# Editing a nanobody against a DUF1330 domain-containing protein

The target was a DUF1330 domain-containing protein from Roseobacteraceae.

Target sequence: MSVYVIACLTPDPEQMDAYQTYMATALPLLEKVGGKLSQHFPVGDVVVGEKPTEAIMVVEYPDIAAVHALFDSDEYQQLIPVRDRAFSTYSVSIVS

Starting nanobody, numbered sequentially like the target: EVQLVESGGGLVQAGGSLRLSCVASGIIISTAQLAWYRQPPGNERDWVATIIGDRIRYADSVKGRFTVSRDNAKNTLYLQMNSLEPEDTATYYCWDLWNNIWGQGTLVTVSS

Predicted complex (target, then binder):
Amino acid sequence: MSVYVIACLTPDPEQMDAYQTYMATALPLLEKVGGKLSQHFPVGDVVVGEKPTEAIMVVEYPDIAAVHALFDSDEYQQLIPVRDRAFSTYSVSIVS
Amino acid sequence: EVQLVESGGGLVQAGGSLRLSCVASGIIISTAQLAWYRQPPGNERDWVATIIGDRIRYADSVKGRFTVSRDNAKNTLYLQMNSLEPEDTATYYCWDLWNNIWGQGTLVTVSS
Repeated sequence: MSVYVIACLTPDPEQMDAYQTYMATALPLLEKVGGKLSQHFPVGDVVVGEKPTEAIMVVEYPDIAAVHALFDSDEYQQLIPVRDRAFSTYSVSIVS
Repeated sequence: EVQLVESGGGLVQAGGSLRLSCVASGIIISTAQLAWYRQPPGNERDWVATIIGDRIRYADSVKGRFTVSRDNAKNTLYLQMNSLEPEDTATYYCWDLWNNIWGQGTLVTVSS
């Protein structure tokens, strides 16, 4: 059963090299576990409340095990310092 | 499909000014996350400026001389370059970070 994952991201506009490195490395790892980028949106103007994030990615994985296979992998763990430079805020959640 | 087309490059004397344009299609400039880069002859691409929402940031080497702006009606990003020096000679590219799309570039040559 497929699961969807939402990533909420705020790229740091001064760290575009880290952003490029993270995306170039993380997207192939996502594909290796069967993940597929379903949607990605820059967040526009707020209609109600506070702006939640600057960008949203929706990724479809074949199951929950694939999600953990990516994020728990040694390859992904090695990217965390680059990720933390690239984004001032970063969260990933499984949604139904 | 997303496309970015730069224009406005050319030959200019040191101390002069030039305005580069990046015309976008397939995205909305007002919400896009975009950057300007430049590639000097024989060198790698260097970051120039980034615009994400209302946040604009510049490389130290161009801060105070270059200004990024948008024209939402024309779906165009601009780079106003003032006080140009020979070291600003490069091919200038705009880049859409979300779609990972680069324009073809526009050559700026600053003569002394």

All structures and binding outcomes here are computational predictions, and none came from an experiment.

## R55L and W98F

Binder R55, in CDR2, hydrogen-bonded to the backbone of target P11 and lay against P13. W98, in CDR3, rested on target L9, H40, P42, A55 and M57 and made a backbone hydrogen bond to H40. The mutant carrying R55L and W98F ranked worse than the starting design, which remained the current lead. It could not be placed reliably on the target. Leucine has no side-chain hydrogen-bond donor, but either edit could have caused the decline.

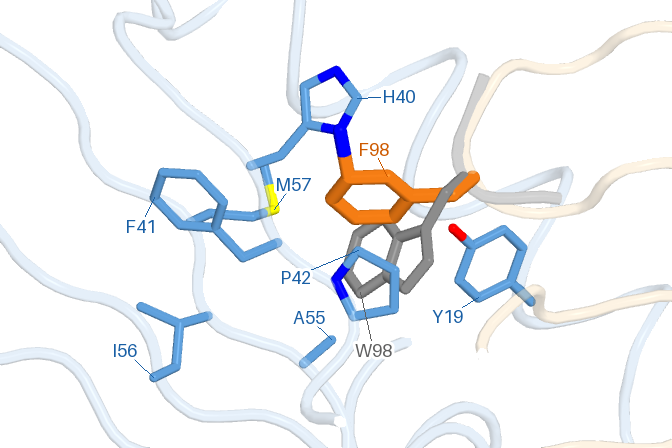
W98F near target H40, P42, A55 and M57, with the old side chain gray, the new one orange and target residues blue. The close-ups each come from a single predicted structure, whose polar contacts are dashed; the discussion ignores those that don't recur across predictions.

## Q33N, R55N and L97M

Binder Q33, in CDR1, touched target P42 and hydrogen-bonded to the backbone of E54. L97, in CDR3, met target Y19 through packing and a backbone hydrogen bond. Editing both, along with R55N, was predicted to impair binding severely. No dependable pose emerged. The shorter asparagines may have fallen short of the target backbone.

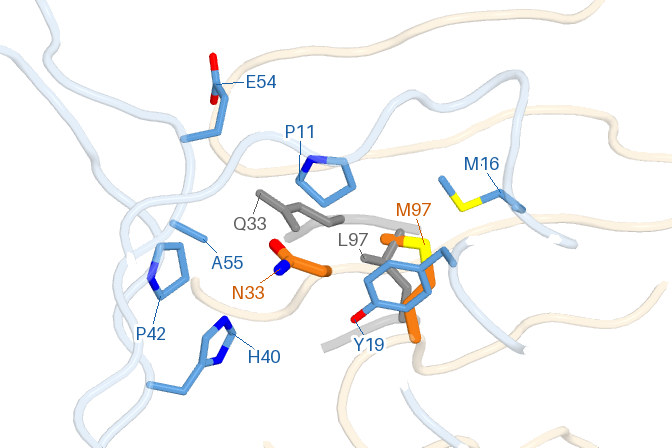
Q33N and L97M with target P11, Y19, P42 and E54.

## I52F, R55L and N99S

Binder I52, in CDR2, sat against target P11, P13 and E54, while N99, in CDR3, only grazed H40. With both edited and R55 again exchanged for leucine, the mutant scored far below the current lead. Its placement was uncertain, so crowding by the phenylalanine ring was only one possible explanation.

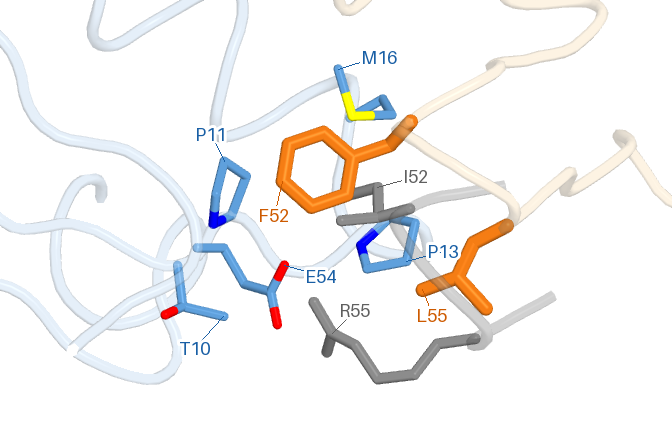
I52F and R55L beside target P11, P13 and E54.

## R55Y and W98Y

Tyrosines replaced the binder arginine beside target P11 and P13 and the tryptophan beside H40 and P42. This mutant was greatly inferior by the score. Its binding mode was unresolved, leaving it unclear which site tolerated the rigid phenol ring poorly.

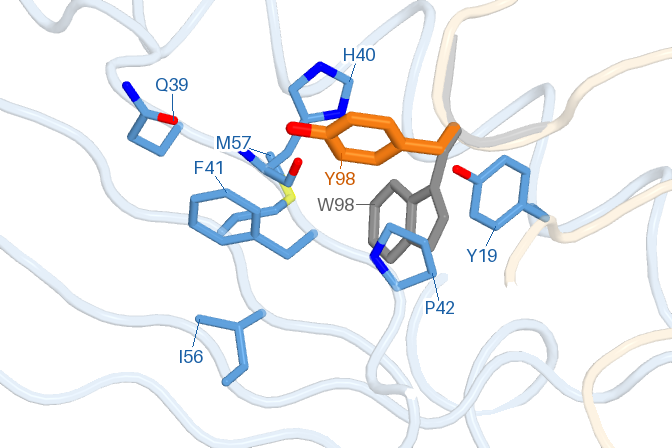
W98Y, laid onto the earlier design's pose, near target H40, P42 and M57.

## W95I and L97Y

Binder W95, in CDR3, covered the helical target residues M16, Y19 and Q20, and L97 also leaned on Y19. Together, W95I and L97Y ranked far worse. The model found no convincing arrangement. Shrinking one side chain and enlarging the other may have spoiled the fit against the helix.

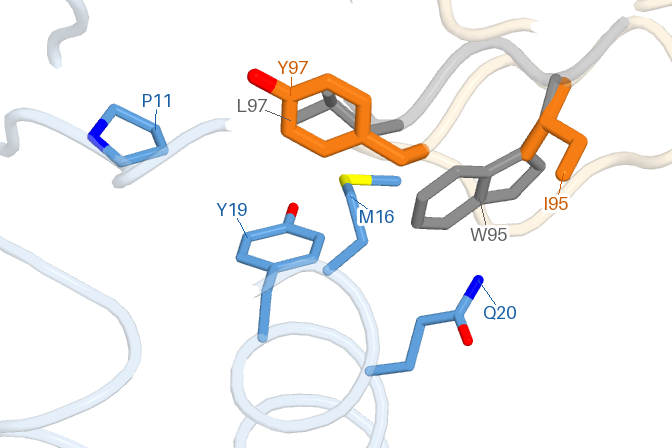
W95I and L97Y facing target M16, Y19 and Q20.

## T31Y

Binder T31, in CDR1, contacted G44 in a target loop. The T31Y mutant scored about level with the current lead and was not carried forward. Tyrosine kept the G44 contact and reached target D45, adding packing and a hydrogen bond. The site evidently had room for a ring, but extra contacts did not guarantee a better rank.

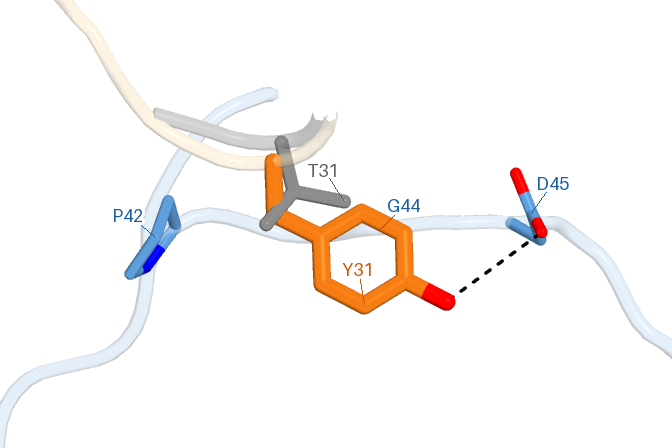
T31Y beside target P42, G44 and D45.

## R55K and N99L

R55K kept a positive charge at the binder position that bonded to target P11, and N99L made the residue skimming H40 nonpolar. The pair was predicted to impair binding greatly, and gave no trustworthy pose. Lysine lacks arginine's flat, multi-donor tip, so charge alone may have been insufficient, although N99L could equally have been responsible.

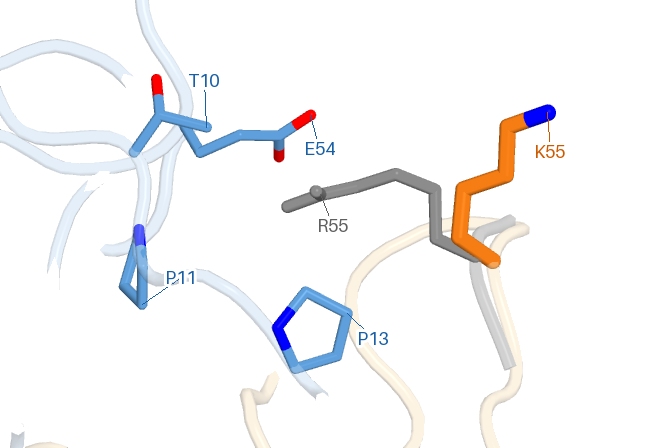
R55K, laid onto the earlier design's pose, near target T10, P11 and P13.

## W98L

This time the binder tryptophan spanning target L9, H40, P42, A55 and M57 was edited alone. W98L ranked far better and became the current lead. Leucine retained packing with H40, P42 and A55, but gave up L9, M57 and the backbone hydrogen bond. Meanwhile, binder N99 gained a hydrogen bond to target H40. A compact hydrophobic side chain probably fitted this strand surface more comfortably and let its neighbor settle, despite touching less of the target.

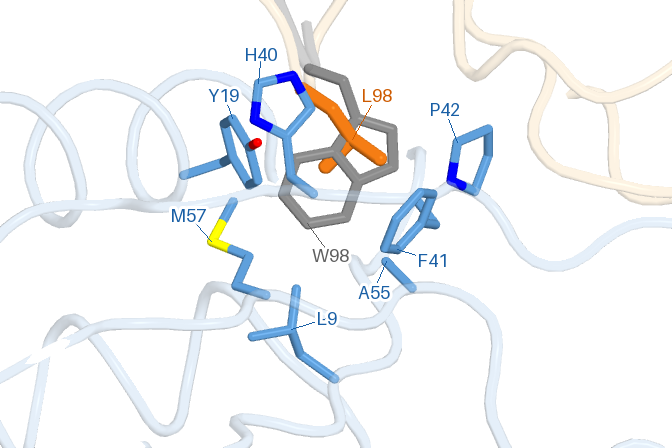
W98L among target L9, H40, P42, A55 and M57.

## G53S, R55S and L98G

Binder G53, in CDR2, brushed target K51 and E54. It became serine, as did R55 beside target P11, while glycine replaced L98 at H40, P42 and A55. The mutant scored far below the current lead and lacked a reliable pose. Removing the leucine side chain plausibly left a gap, though both CDR2 edits could also have contributed.

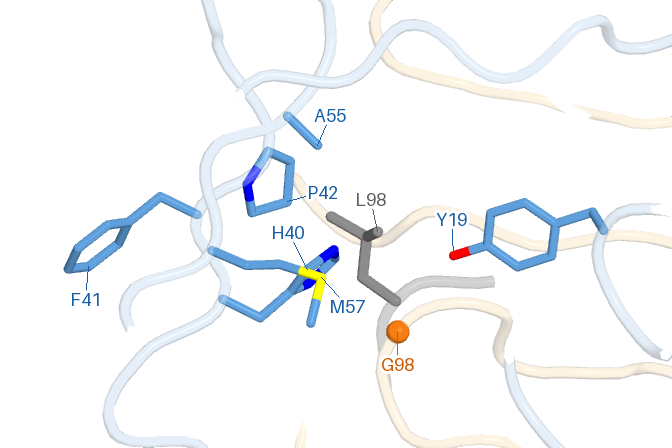
L98G opposite target H40, P42 and A55.

## A32M

Binder A32, in CDR1, made only a glancing contact with target P42. On its own, A32M ranked far worse. Methionine formed no persistent contact with the target, so the contacts did not explain the size of the loss. Its bulk may have disturbed the binder's own loop.

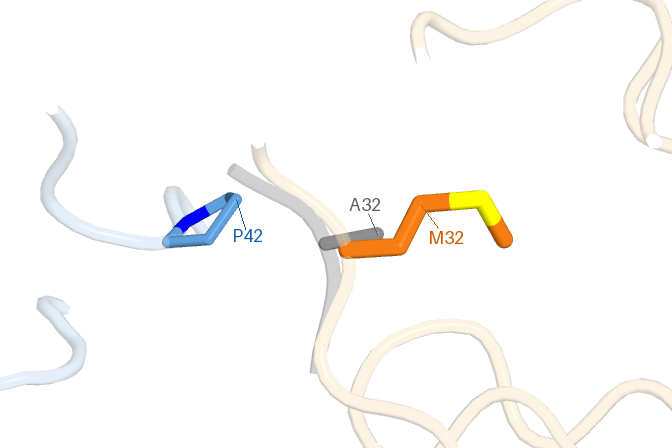
A32M near target P42.

## I52M and L97N

In the current lead, binder I52 adjoined target P11, P13 and E54, while L97 lay against M16 and Y19 and kept its backbone hydrogen bond to Y19. The combination of I52M and L97N proved much inferior by the score. No pose was well supported. Flexible methionine may have fitted the prolines less snugly, or polar asparagine may have suited the hydrophobic helix face poorly.

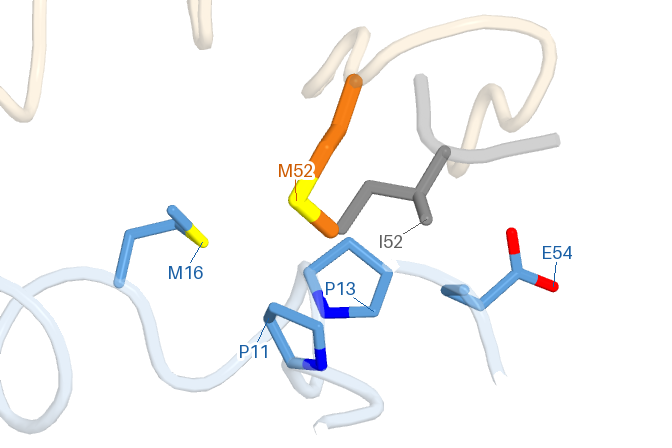
I52M with target P11, P13, M16 and E54.

## Q33R, L98V and N99R

Arginines replaced binder Q33, which bonded to the backbone of target E54, and N99, which bonded to H40. Valine shortened L98 beside P42 and A55. These edits were predicted to impair binding severely. With the complex poorly defined, the effects of added bulk, positive charge and reduced hydrophobic reach could not be separated.

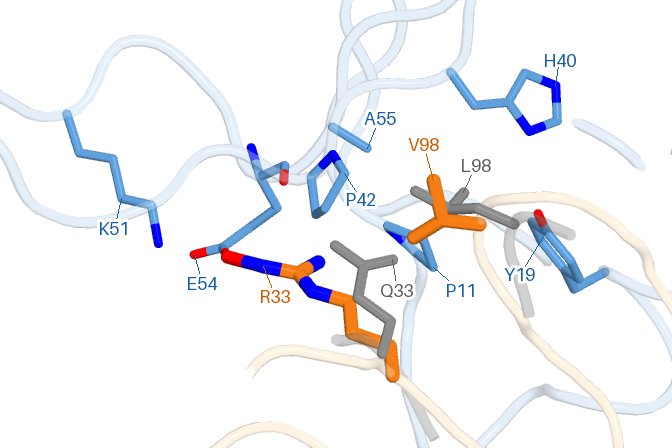
Q33R and L98V near target H40, P42, E54 and A55.

## T31Y and N99E

Binder T31 still touched target G44, and N99 both contacted and hydrogen-bonded to H40. The mutant combining T31Y with N99E scored above the current lead and took its place. Tyrosine lay along target P42, G44 and D45 and hydrogen-bonded to D45. Glutamate preserved both interactions with H40, and its carboxylate may have been a better partner for histidine. T31Y had been neutral alone, but that was before W98L, so neither edit could take sole credit.

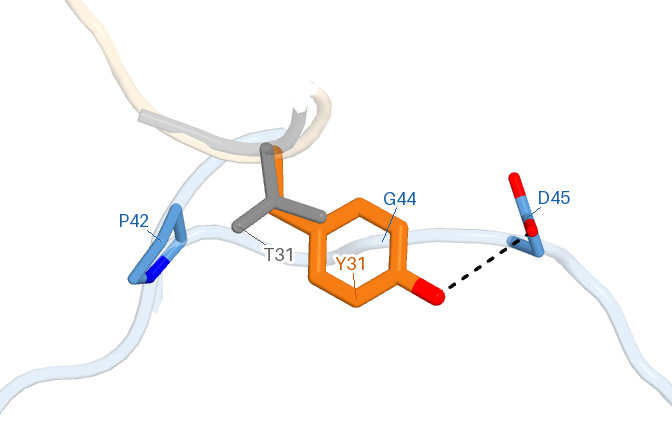
T31Y alongside target P42, G44 and D45.

## W95Q and L98W

Binder W95 now rested on target Y19 and Q20, and L98 on F41, P42 and A55. Introducing glutamine at 95 and restoring tryptophan at 98 gave a mutant that ranked far worse. Its docking was uncertain. The result agreed with the earlier preference for leucine at 98, though losing the aromatic surface at 95 may also have mattered.

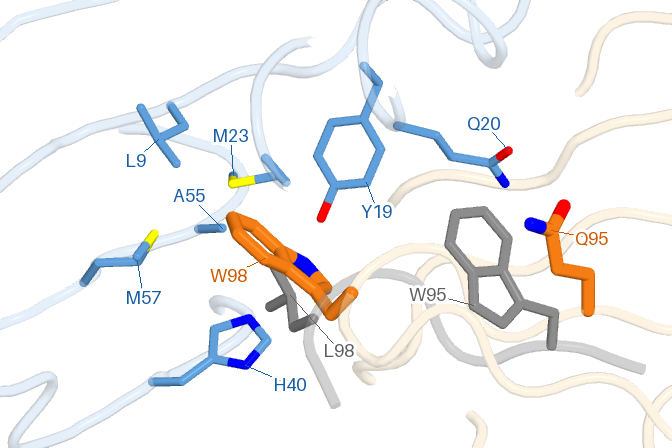
W95Q and L98W with target Y19, Q20, H40 and M57.

## Q33N and L97F

In the current lead, binder Q33 touched target P11 and bonded to the backbone of E54, while L97 contacted P11, M16 and Y19. Q33N with L97F was inferior by the score. Phenylalanine kept leucine's contacts, including the backbone hydrogen bond to Y19, and binder L98 reached target M57. Asparagine, however, lost glutamine's interactions and only skimmed P42 and A55. Poorer filling at 33 was a plausible cause, though the edit was not isolated.

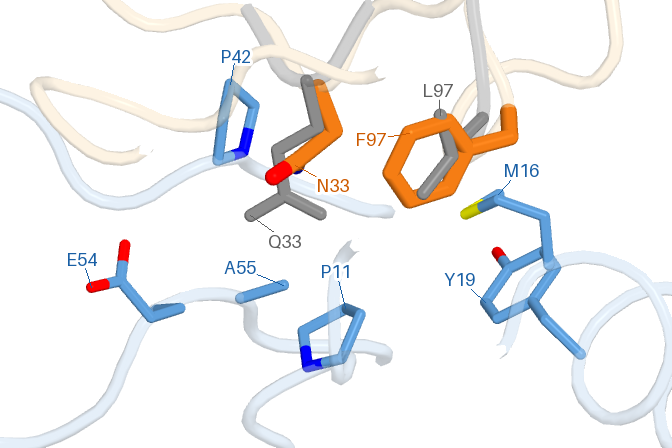
Q33N and L97F near target P11, M16, Y19 and P42.

## T50V and L97M

Binder T50, in CDR2, lay against target P13 and M16 and hydrogen-bonded to the P13 backbone. Changing it to valine, with methionine replacing L97 at target P11, M16 and Y19, was predicted to impair binding greatly. Methionine preserved leucine's contacts, and valine kept threonine's packing but lost the hydrogen bond. Elsewhere, binder W95 gained target M16, while framework W47 lost target E14. The missing hydroxyl was the likeliest cause, since it could leave a backbone group unpartnered, but L97M could not be excluded.

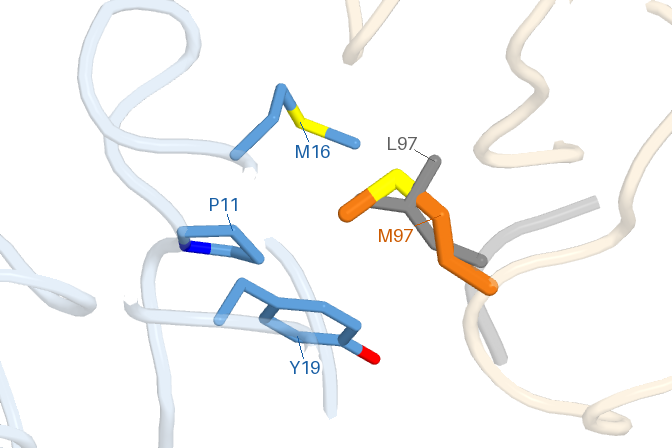
L97M against target P11, M16 and Y19.

## Q33L, T50S and D54E

These edits changed binder Q33 at target P11 and E54, T50 at target P13 and M16, and D54, a CDR2 residue with no lasting target contact. The mutant ranked better and became the current lead. Leucine gave up the backbone hydrogen bond but nestled against target P11 and P42, whose nonpolar rings probably suited it. Serine, unlike valine, preserved the hydrogen bond to P13 as well as the packing. The binder's new E54 still made no steady contact. The gain belonged to the edits as a group.

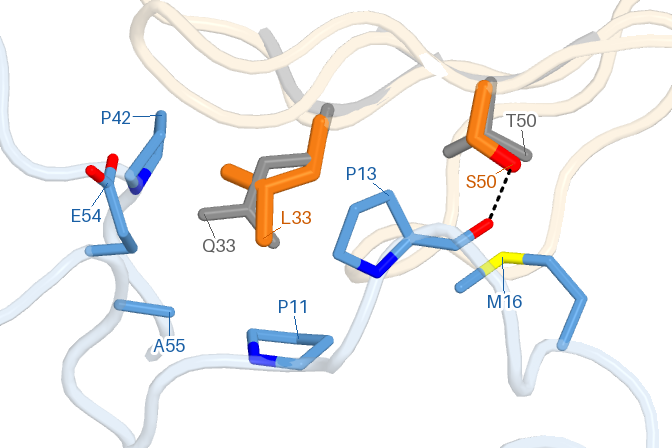
Q33L and T50S with target P11, P13, M16 and P42.

## I52E

Binder I52 still bridged target P11, P13 and E54. The I52E mutant scored far below the current lead. Glutamate retained only P13, and the disturbance spread: binder S50 lost its hydrogen bond to P13, and W47 lost target M16. Framework Y37 exchanged its bond to target Q20 for backbone bonds to P13 and M16 and packing with M16. A carboxylate beside nonpolar prolines and the acidic target E54 probably shifted the interface.

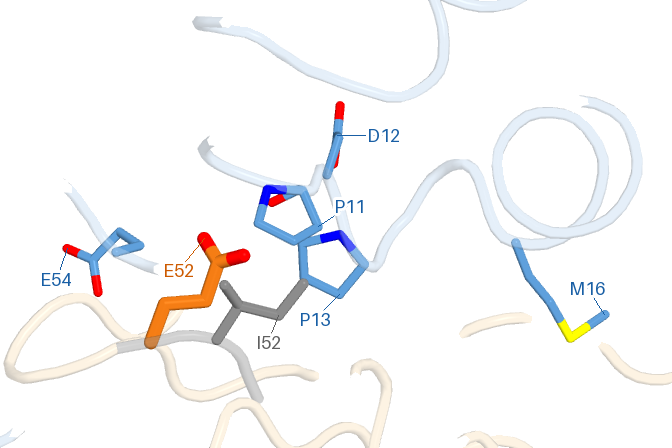
I52E near target P11, P13 and E54.

## The final design

The best design carried T31Y, Q33L, T50S, D54E, W98L and N99E. It ranked far better than the start, and its interface was predicted with confidence.

Final sequence: EVQLVESGGGLVQAGGSLRLSCVASGIIISYALLAWYRQPPGNERDWVASIIGERIRYADSVKGRFTVSRDNAKNTLYLQMNSLEPEDTATYYCWDLLENIWGQGTLVTVSS

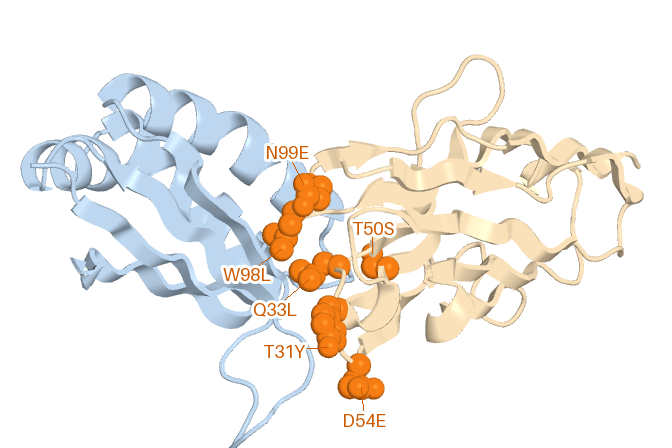
The final complex, with the target pale blue, the binder pale orange and side chains that differ from the start as orange spheres.

## What the predictions favored

Against the target strands around H40, F41, P42 and A55, the predictions favored a medium-sized hydrophobe at binder position 98, with leucine clearly preferred to tryptophan. The best design paired it with a hydrogen-bonding glutamate at 99 for target H40, leucine at 33 against target P11 and P42, and tyrosine at 31 along P42, G44 and D45. Those latter edits helped only as parts of combinations.

At the target's P11 to E14 loop, the predictions favored nonpolar I52 and a small hydroxyl-bearing residue at binder position 50 to bond with the P13 backbone. Binder R55 supplied a hydrogen bond to target P11, and every mutant lacking it ranked worse, although all carried other edits. On the target helix, the best design retained bulky W95 against Y19 and Q20 and hydrophobic L97 against M16 and Y19. Binder R57, which formed a salt bridge with target E14, and framework Y37 and W47 also contributed contacts but were never edited.

The clearest things to avoid were an acidic residue at binder position 52, a long side chain at 32 and tryptophan at 98. With less certainty, the predictions also disfavored removing the hydroxyl at 50, replacing R55 or shrinking W95.